User: My target is a PadR N-terminal domain-containing transcription regulator: MNDLLTKMFFGGFVRMHILYHATKEDIFGVEMMEELARHGYEVGPGTLYPMLQKLEGAGYLTSQSAIVAGKTRRYYRATPEGAAALEAAKAKLGELVKEVIDDKPPRPSIKADRRSSPEGGKAPIDGEMS
The starting design is a 92-residue minibinder: SRELRRLERELRRVERQYERIMAGPDRATRRERRSLRRDIEDLSRDFSEELRRLRRARRRGEDAEREIAQAREALIALVFAQIMLMFEFPGD

Backbone model:
Amino acid sequence: MNDLLTKMFFGGFVRMHILYHATKEDIFGVEMMEELARHGYEVGPGTLYPMLQKLEGAGYLTSQSAIVAGKTRRYYRATPEGAAALEAAKAKLGELVKEVIDDKPPRPSIKADRRSSPEGGKAPIDGEMS
Amino acid sequence: SRELRRLERELRRVERQYERIMAGPDRATRRERRSLRRDIEDLSRDFSEELRRLRRARRRGEDAEREIAQAREALIALVFAQIMLMFEFPGD
């Protein structure tokens, strides 16, 4: 259970992070590893580059070469399909946050206007365990 | 809870299926992937219903904190499994 949860969380969350930053900017693999480390995820090149290649092969990322400091480097950007996949994943996490983190049952509403959910951005990494 | 124990048995079956498919995702058939996705979605719905039931029991004064924590953990795992399948199998 804990090992499977860790694998599922790591794989999904890391890919969402990759897509999130790739929708905002062109990213290099080294910068992505640094960004993931800031969030506590140790992802080396042997793990990251296969993820990037798979996301590109799926049509979620595109990559190009650029000359940086005299060396050819590859950078990545999210495609429209990648951005849509990120939004779908965020929607699933939004539902999870309401149910698991808010610890509140849905309430029937007779109002014409529904209150906005706090959607967004970040999924909780390590939720309420007790 | 009798229902939570049933759901956890189903979760372990789904976990094994998930691990087999993710160990060799290029070899997984479309039928296997669809079956796994359906099972995860169904089980996620079942755990969500059980979590709501357990919360109602807690409001009635029953001691359900351990069971609530178990249902939460399972639901988190299932949601991230759905996200992983979406990223690994984009045509599904």
What does the site look like?

Model: It is mostly helical, and the binder's third helix lies along it. Binder residues Ile76, Val79, Phe80, Ile83 and Phe87 meet a largely nonpolar surface that includes the target's Met8, Phe9, Met16, Leu19, Ala89, Leu93 and Leu96. Charged target residues, among them Arg15, Lys92 and Glu99, border this surface, and the binder's first two helices touch its edges. All structures and outcomes here come from computational prediction, and none is a laboratory measurement.

User: The first trial is R72K, in the third helix. How does it fare?

Model: It comes out ahead in the prediction and becomes the template, the running best against which the next swap is compared. The binder's Arg72 rests against the target's Val100 and forms a salt bridge with Asp103. Lysine keeps both contacts and adds a hydrogen bond to the Val100 backbone, so its shorter reach may suit this spot. The gain comes despite a lost salt bridge between binder Arg52 and target Glu99.

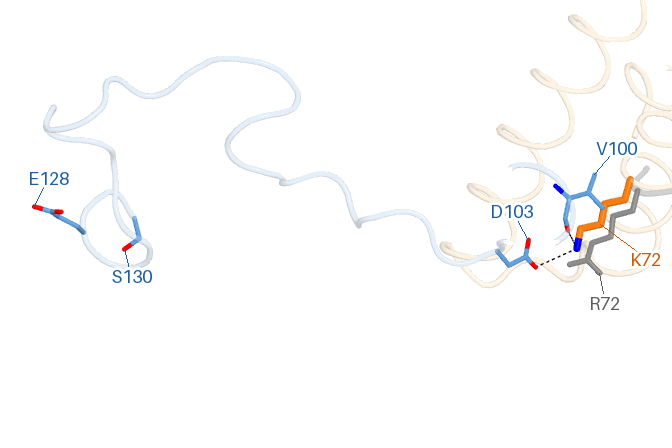
R72K, with the old side chain in gray, the new one in orange, and target residues including Val100 and Asp103 in blue. Throughout, dashed lines are the polar contacts of just the one model drawn; the description keeps to bonds found in a majority of the models.

User: What does F80L do, further along that helix?

Model: The modelled interaction gets weaker, so the template keeps Phe80. Its ring lies against the target's Met8, Phe9 and Leu93, whereas leucine loses touch with Leu93. Both side chains are hydrophobic, but the smaller one probably cannot span this part of the site.

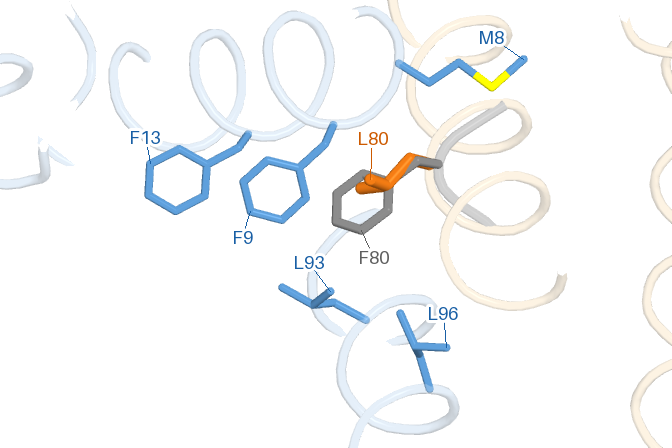
F80L among the target's Met8, Phe9, Phe13, Leu93 and Leu96.

User: And A77R?

Model: Computed binding is about the same, and the swap is not carried forward. The binder's Ala77 only grazes the target's Leu5 and Met8. Arginine makes fuller contact with both, presumably through the nonpolar stem of its side chain, but extra contact alone need not improve a design.

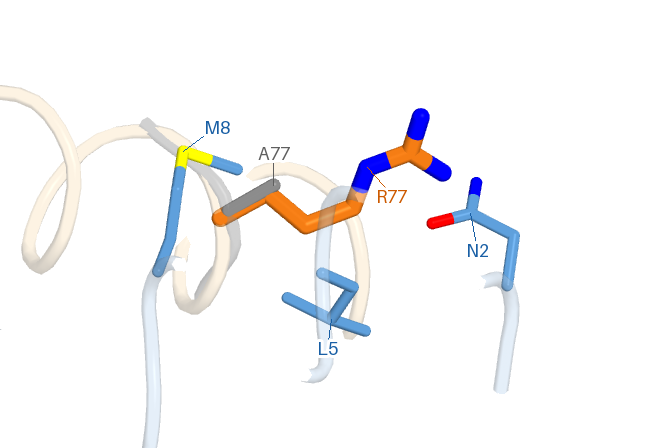
A77R beside the target's Asn2, Leu5 and Met8.

User: What about E88W, at the end of the third helix?

Model: This variant is a poorer predicted binder, so Glu88 stays. In the template, that glutamate forms a salt bridge with the target's Lys54. Tryptophan leans on the same lysine but cannot pair charges with it, which may explain the decline. Contacts also disappear between binder Tyr18 and target Leu4, and between binder Gln82 and target Lys92.

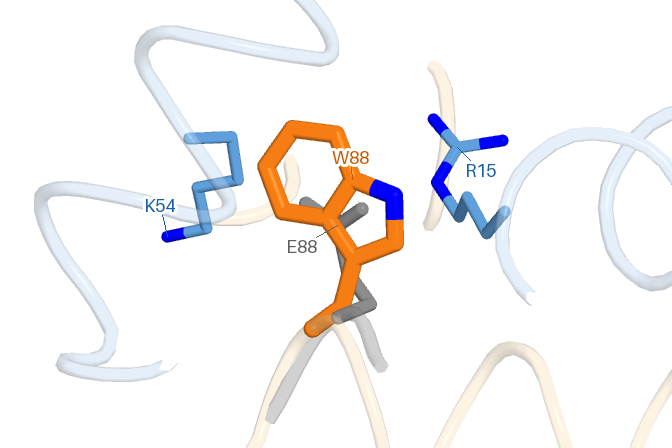
E88W with the target's Arg15 and Lys54.

User: How does I76V compare?

Model: It comes out level in the prediction, and the template retains Ile76. Valine is a carbon shorter but still reaches the target's Leu5 and Leu96, and the salt bridge from binder Arg52 to target Glu99 returns. Either branched, nonpolar side chain seems adequate here.

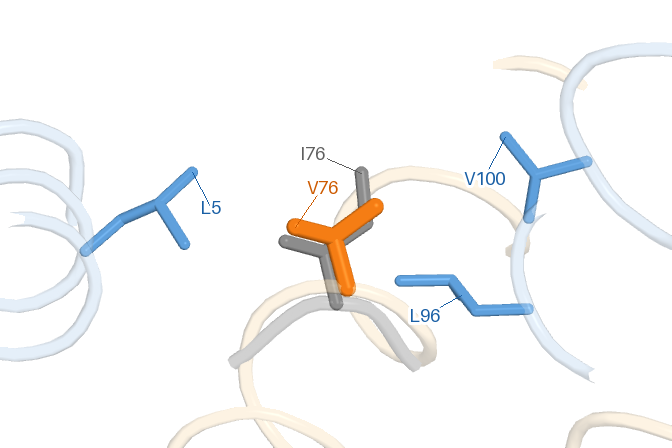
I76V near the target's Leu5, Leu96 and Val100.

User: What happens with I83L?

Model: Predicted affinity is essentially unchanged, so the template stands. The binder's Ile83 sits in the middle of the interface against the target's Ala89 and Lys92, and leucine reaches Leu93 as well. Binder Glu88 gains a salt bridge with target Arg15, but binder Val79 and Gln82 part from target Lys92, and binder Met86 from target Ala88. These gains and losses may cancel.

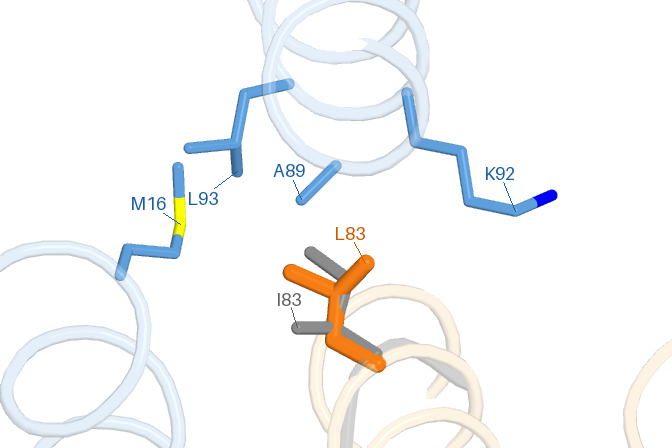
I83L, with the old binder laid onto the new pose, beside the target's Met16, Ala89, Lys92 and Leu93.

User: And F87N, a helical turn further on?

Model: Computed binding goes down sharply, and the template keeps Phe87. Its ring nestles among the target's Arg15, Met16, Leu19 and Tyr60. With asparagine, the prediction cannot place the binder reliably, so there are no new contacts to interpret. A small polar amide is probably a poor substitute for a large ring in this mostly hydrophobic pocket.

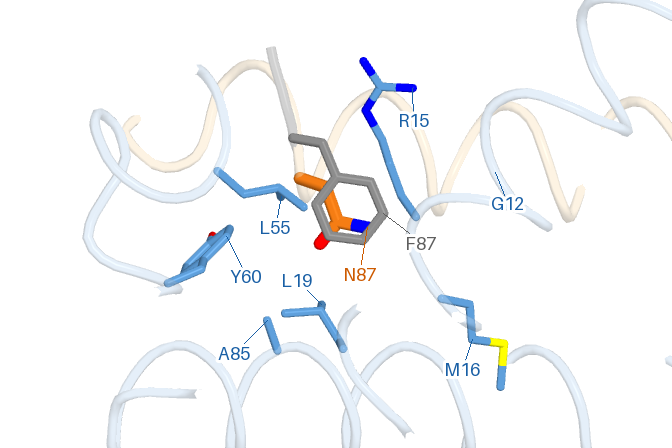
F87N with surrounding target residues, including Arg15, Met16, Leu19 and Tyr60.

User: What is the effect of Q82R?

Model: It is expected to reduce affinity and is left out. The binder's Gln82 touches the target's Lys92 and forms a hydrogen bond with it. Arginine still touches the lysine, but loses the hydrogen bond and brings its own positive charge close. Trading a neutral partner for a repelling one is the likely cost.

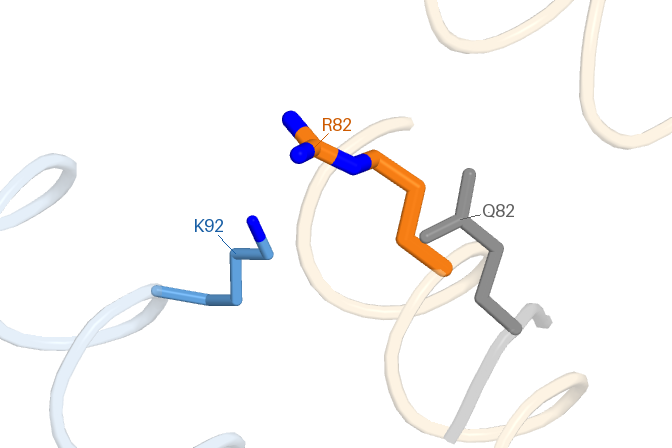
Q82R next to the target's Lys92.

User: How does I83E turn out?

Model: The modelled interaction gets much weaker, so Ile83 remains in the template. Isoleucine's contacts with the target's Ala89 and Lys92 give way to a complex too uncertain to read. A negative charge near a lysine might look attractive, but glutamate would probably have to shed water and sit in largely nonpolar surroundings.

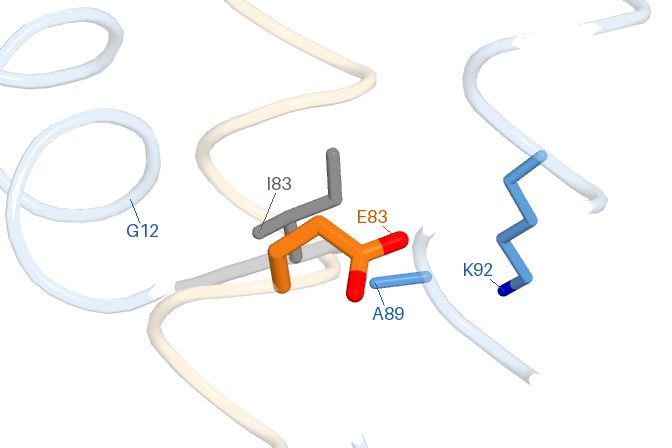
I83E with the target's Gly12, Ala89 and Lys92.

User: What does A81M change?

Model: It makes no real difference to computed binding and is not kept. The binder's Ala81 just brushes the target's Met8, while methionine settles against it, and binder Ile83 picks up a contact with target Leu93. The contacts do not explain why this brings no benefit.

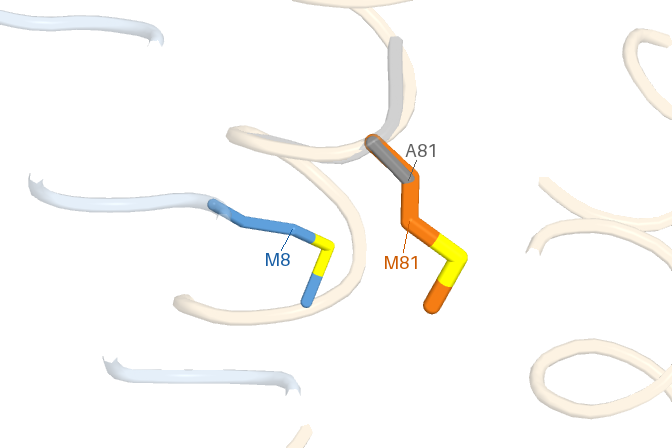
A81M alongside the target's Met8.

User: And I83Y?

Model: It falls far behind in the prediction, leaving the template as it is. Tyrosine keeps isoleucine's contacts with the target's Ala89 and Lys92, reaches Met16, and forms hydrogen bonds to the backbone of Ala89 and Leu93. Elsewhere the interface rearranges. Some contacts appear, such as binder Ile76 with target Phe9, but the binder's Tyr18, Val79 and Phe80 lose the target's Leu4, Lys92 and Met8, respectively. The bulky ring may be shifting the helix out of its preferred seat.

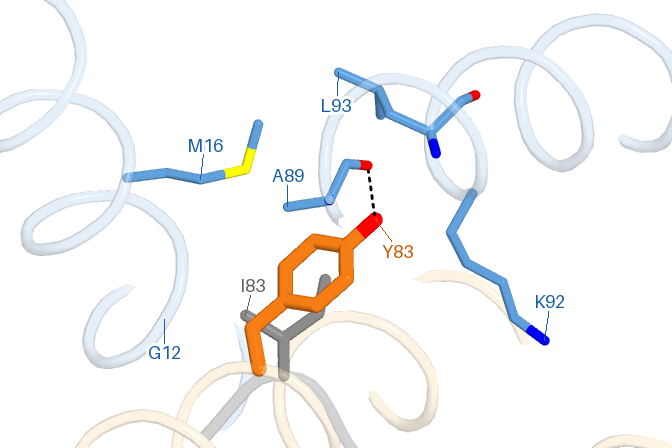
I83Y among the target's Gly12, Met16, Ala89, Lys92 and Leu93.

User: What about M86I, near the end of that helix?

Model: The modelled interaction gets stronger, and M86I joins R72K in the template. The binder's Met86 touches the target's Ala85, Ala88, Ala89 and Lys92, and its backbone forms a hydrogen bond with target Tyr60. Isoleucine retains that bond and the contacts with Ala85 and Ala88, while binder Arg52 regains its salt bridge with target Glu99. A compact, less flexible side chain may suit this alanine-lined surface, though the contacts alone do not settle the reason.

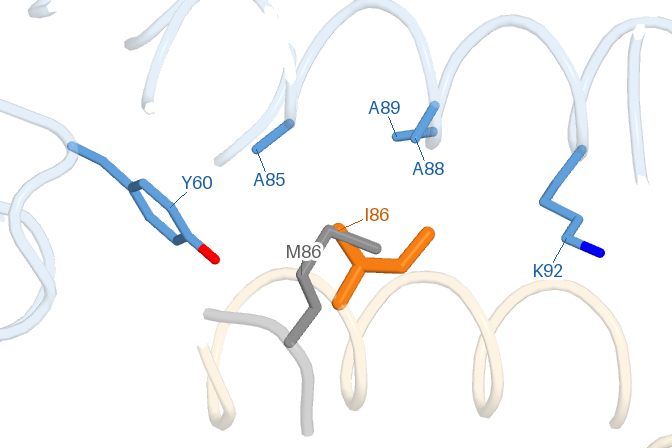
M86I beside the target's Tyr60, Ala85, Ala88, Ala89 and Lys92.

User: How does V79W do on that template?

Model: It is a much poorer predicted binder, so Val79 stays. Valine fits against the target's Lys92 and Leu96. Tryptophan keeps those contacts, extends to target Glu95, and forms hydrogen bonds with Glu95 and the Lys92 backbone. These contacts do not account for the drop, but the ring may be too large to fit between the helices without strain.

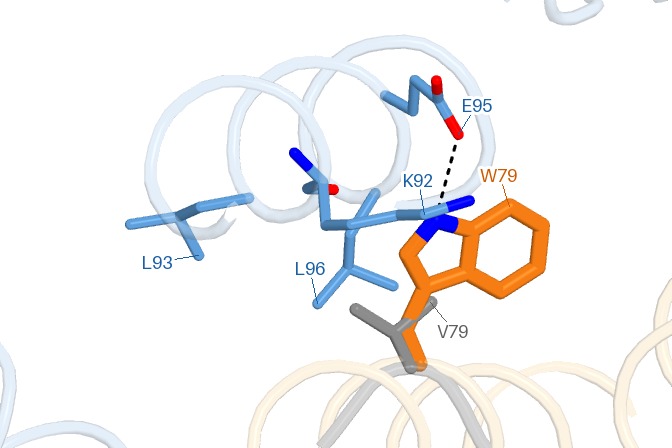
V79W with the target's Lys92, Leu93, Glu95 and Leu96.

User: What happens with S44L, in the binder's second helix?

Model: The modelled interaction holds steady, and the swap is not adopted. Neither serine nor leucine makes lasting contact with the target, so the added hydrophobic surface apparently finds no partner.

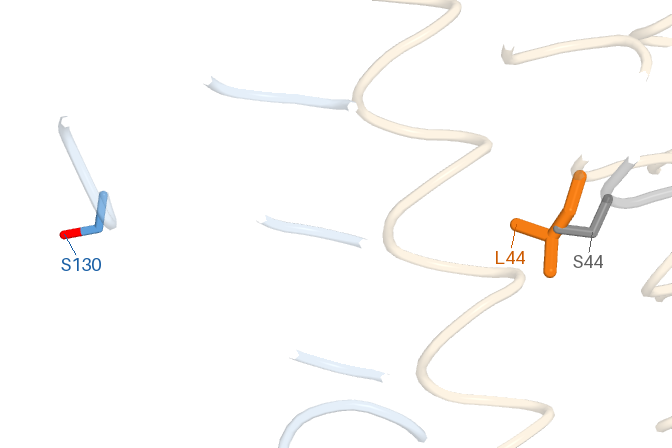
S44L and the target's Ser130.

User: And S44R, at the same position?

Model: It is expected to enhance affinity and enters the template. Where the binder's Ser44 has no consistent partner, arginine lies against the target's Glu95 and forms a salt bridge with it. Binder Leu75 also gains contact with target Glu99. Since leucine makes no difference here, long reach and positive charge are the likely advantages. They seem to outweigh the closeness of target Lys92 and the loss of salt bridges from binder Arg52 to target Glu99 and from binder Lys72 to target Asp103.

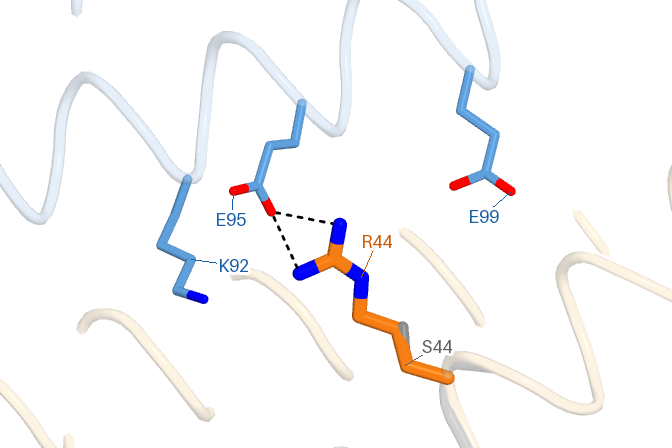
S44R, with the old binder laid onto the new pose, near the target's Lys92, Glu95 and Glu99.

User: What does I83E do on this template?

Model: Computed binding goes down steeply, and the template is unchanged. The binder's Ile83 still rests on the target's Ala89 and Lys92, and glutamate again leaves no dependable arrangement of the complex. The swaps at binder positions 44 and 86 apparently do not make a charge here tolerable.

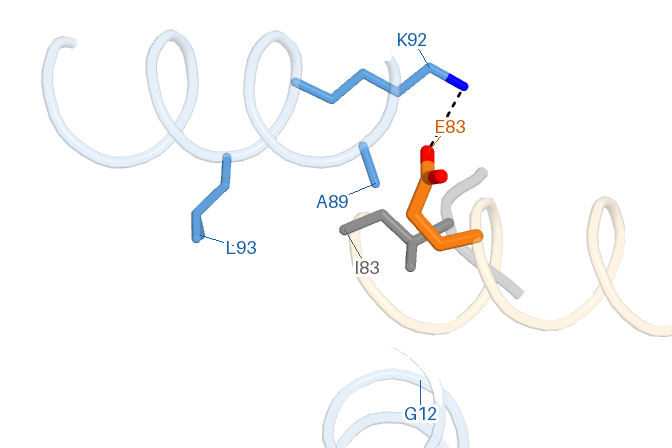
I83E beside the target's Gly12, Ala89, Lys92 and Leu93.

User: Which design ranks best overall?

Model: The one carrying S44R + R72K + M86I, a far better predicted binder than the start, with a confidently modelled interface.
Its sequence is: SRELRRLERELRRVERQYERIMAGPDRATRRERRSLRRDIEDLRRDFSEELRRLRRARRRGEDAEREIAQAKEALIALVFAQIMLIFEFPGD

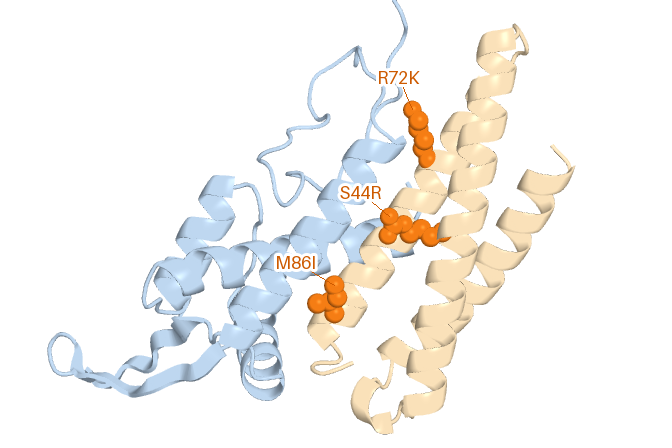
The whole final complex, with the target in pale blue, the binder in pale orange, and the side chains that differ from the start as orange spheres.

User: So what does this target want from a binder?

Model: The predictions favor a helix whose hydrophobic side chains match the site in size. On the binder, that means phenylalanine at 80 and 87, valine at 79, isoleucine or leucine at 83, and isoleucine over methionine at 86. Position 76 accepts isoleucine or valine, and the larger residues tried at 77 and 81 offer no advantage.

Around that core, they favor complementary polar groups: binder Arg44 for target Glu95, a neutral Gln82 for target Lys92, and an acidic Glu88 for target Arg15 or Lys54. Binder Lys72 reaches the target's Val100 backbone and a nearby aspartate, which is Asp102 in the final complex.

They argue against shrinking the binder's Phe80, putting a positive charge at 82, or exchanging the acid at 88 for tryptophan. The largest predicted losses come from a small polar residue at 87, a negative charge at 83, and bulky rings at 79 or 83, even when those rings add contacts and hydrogen bonds.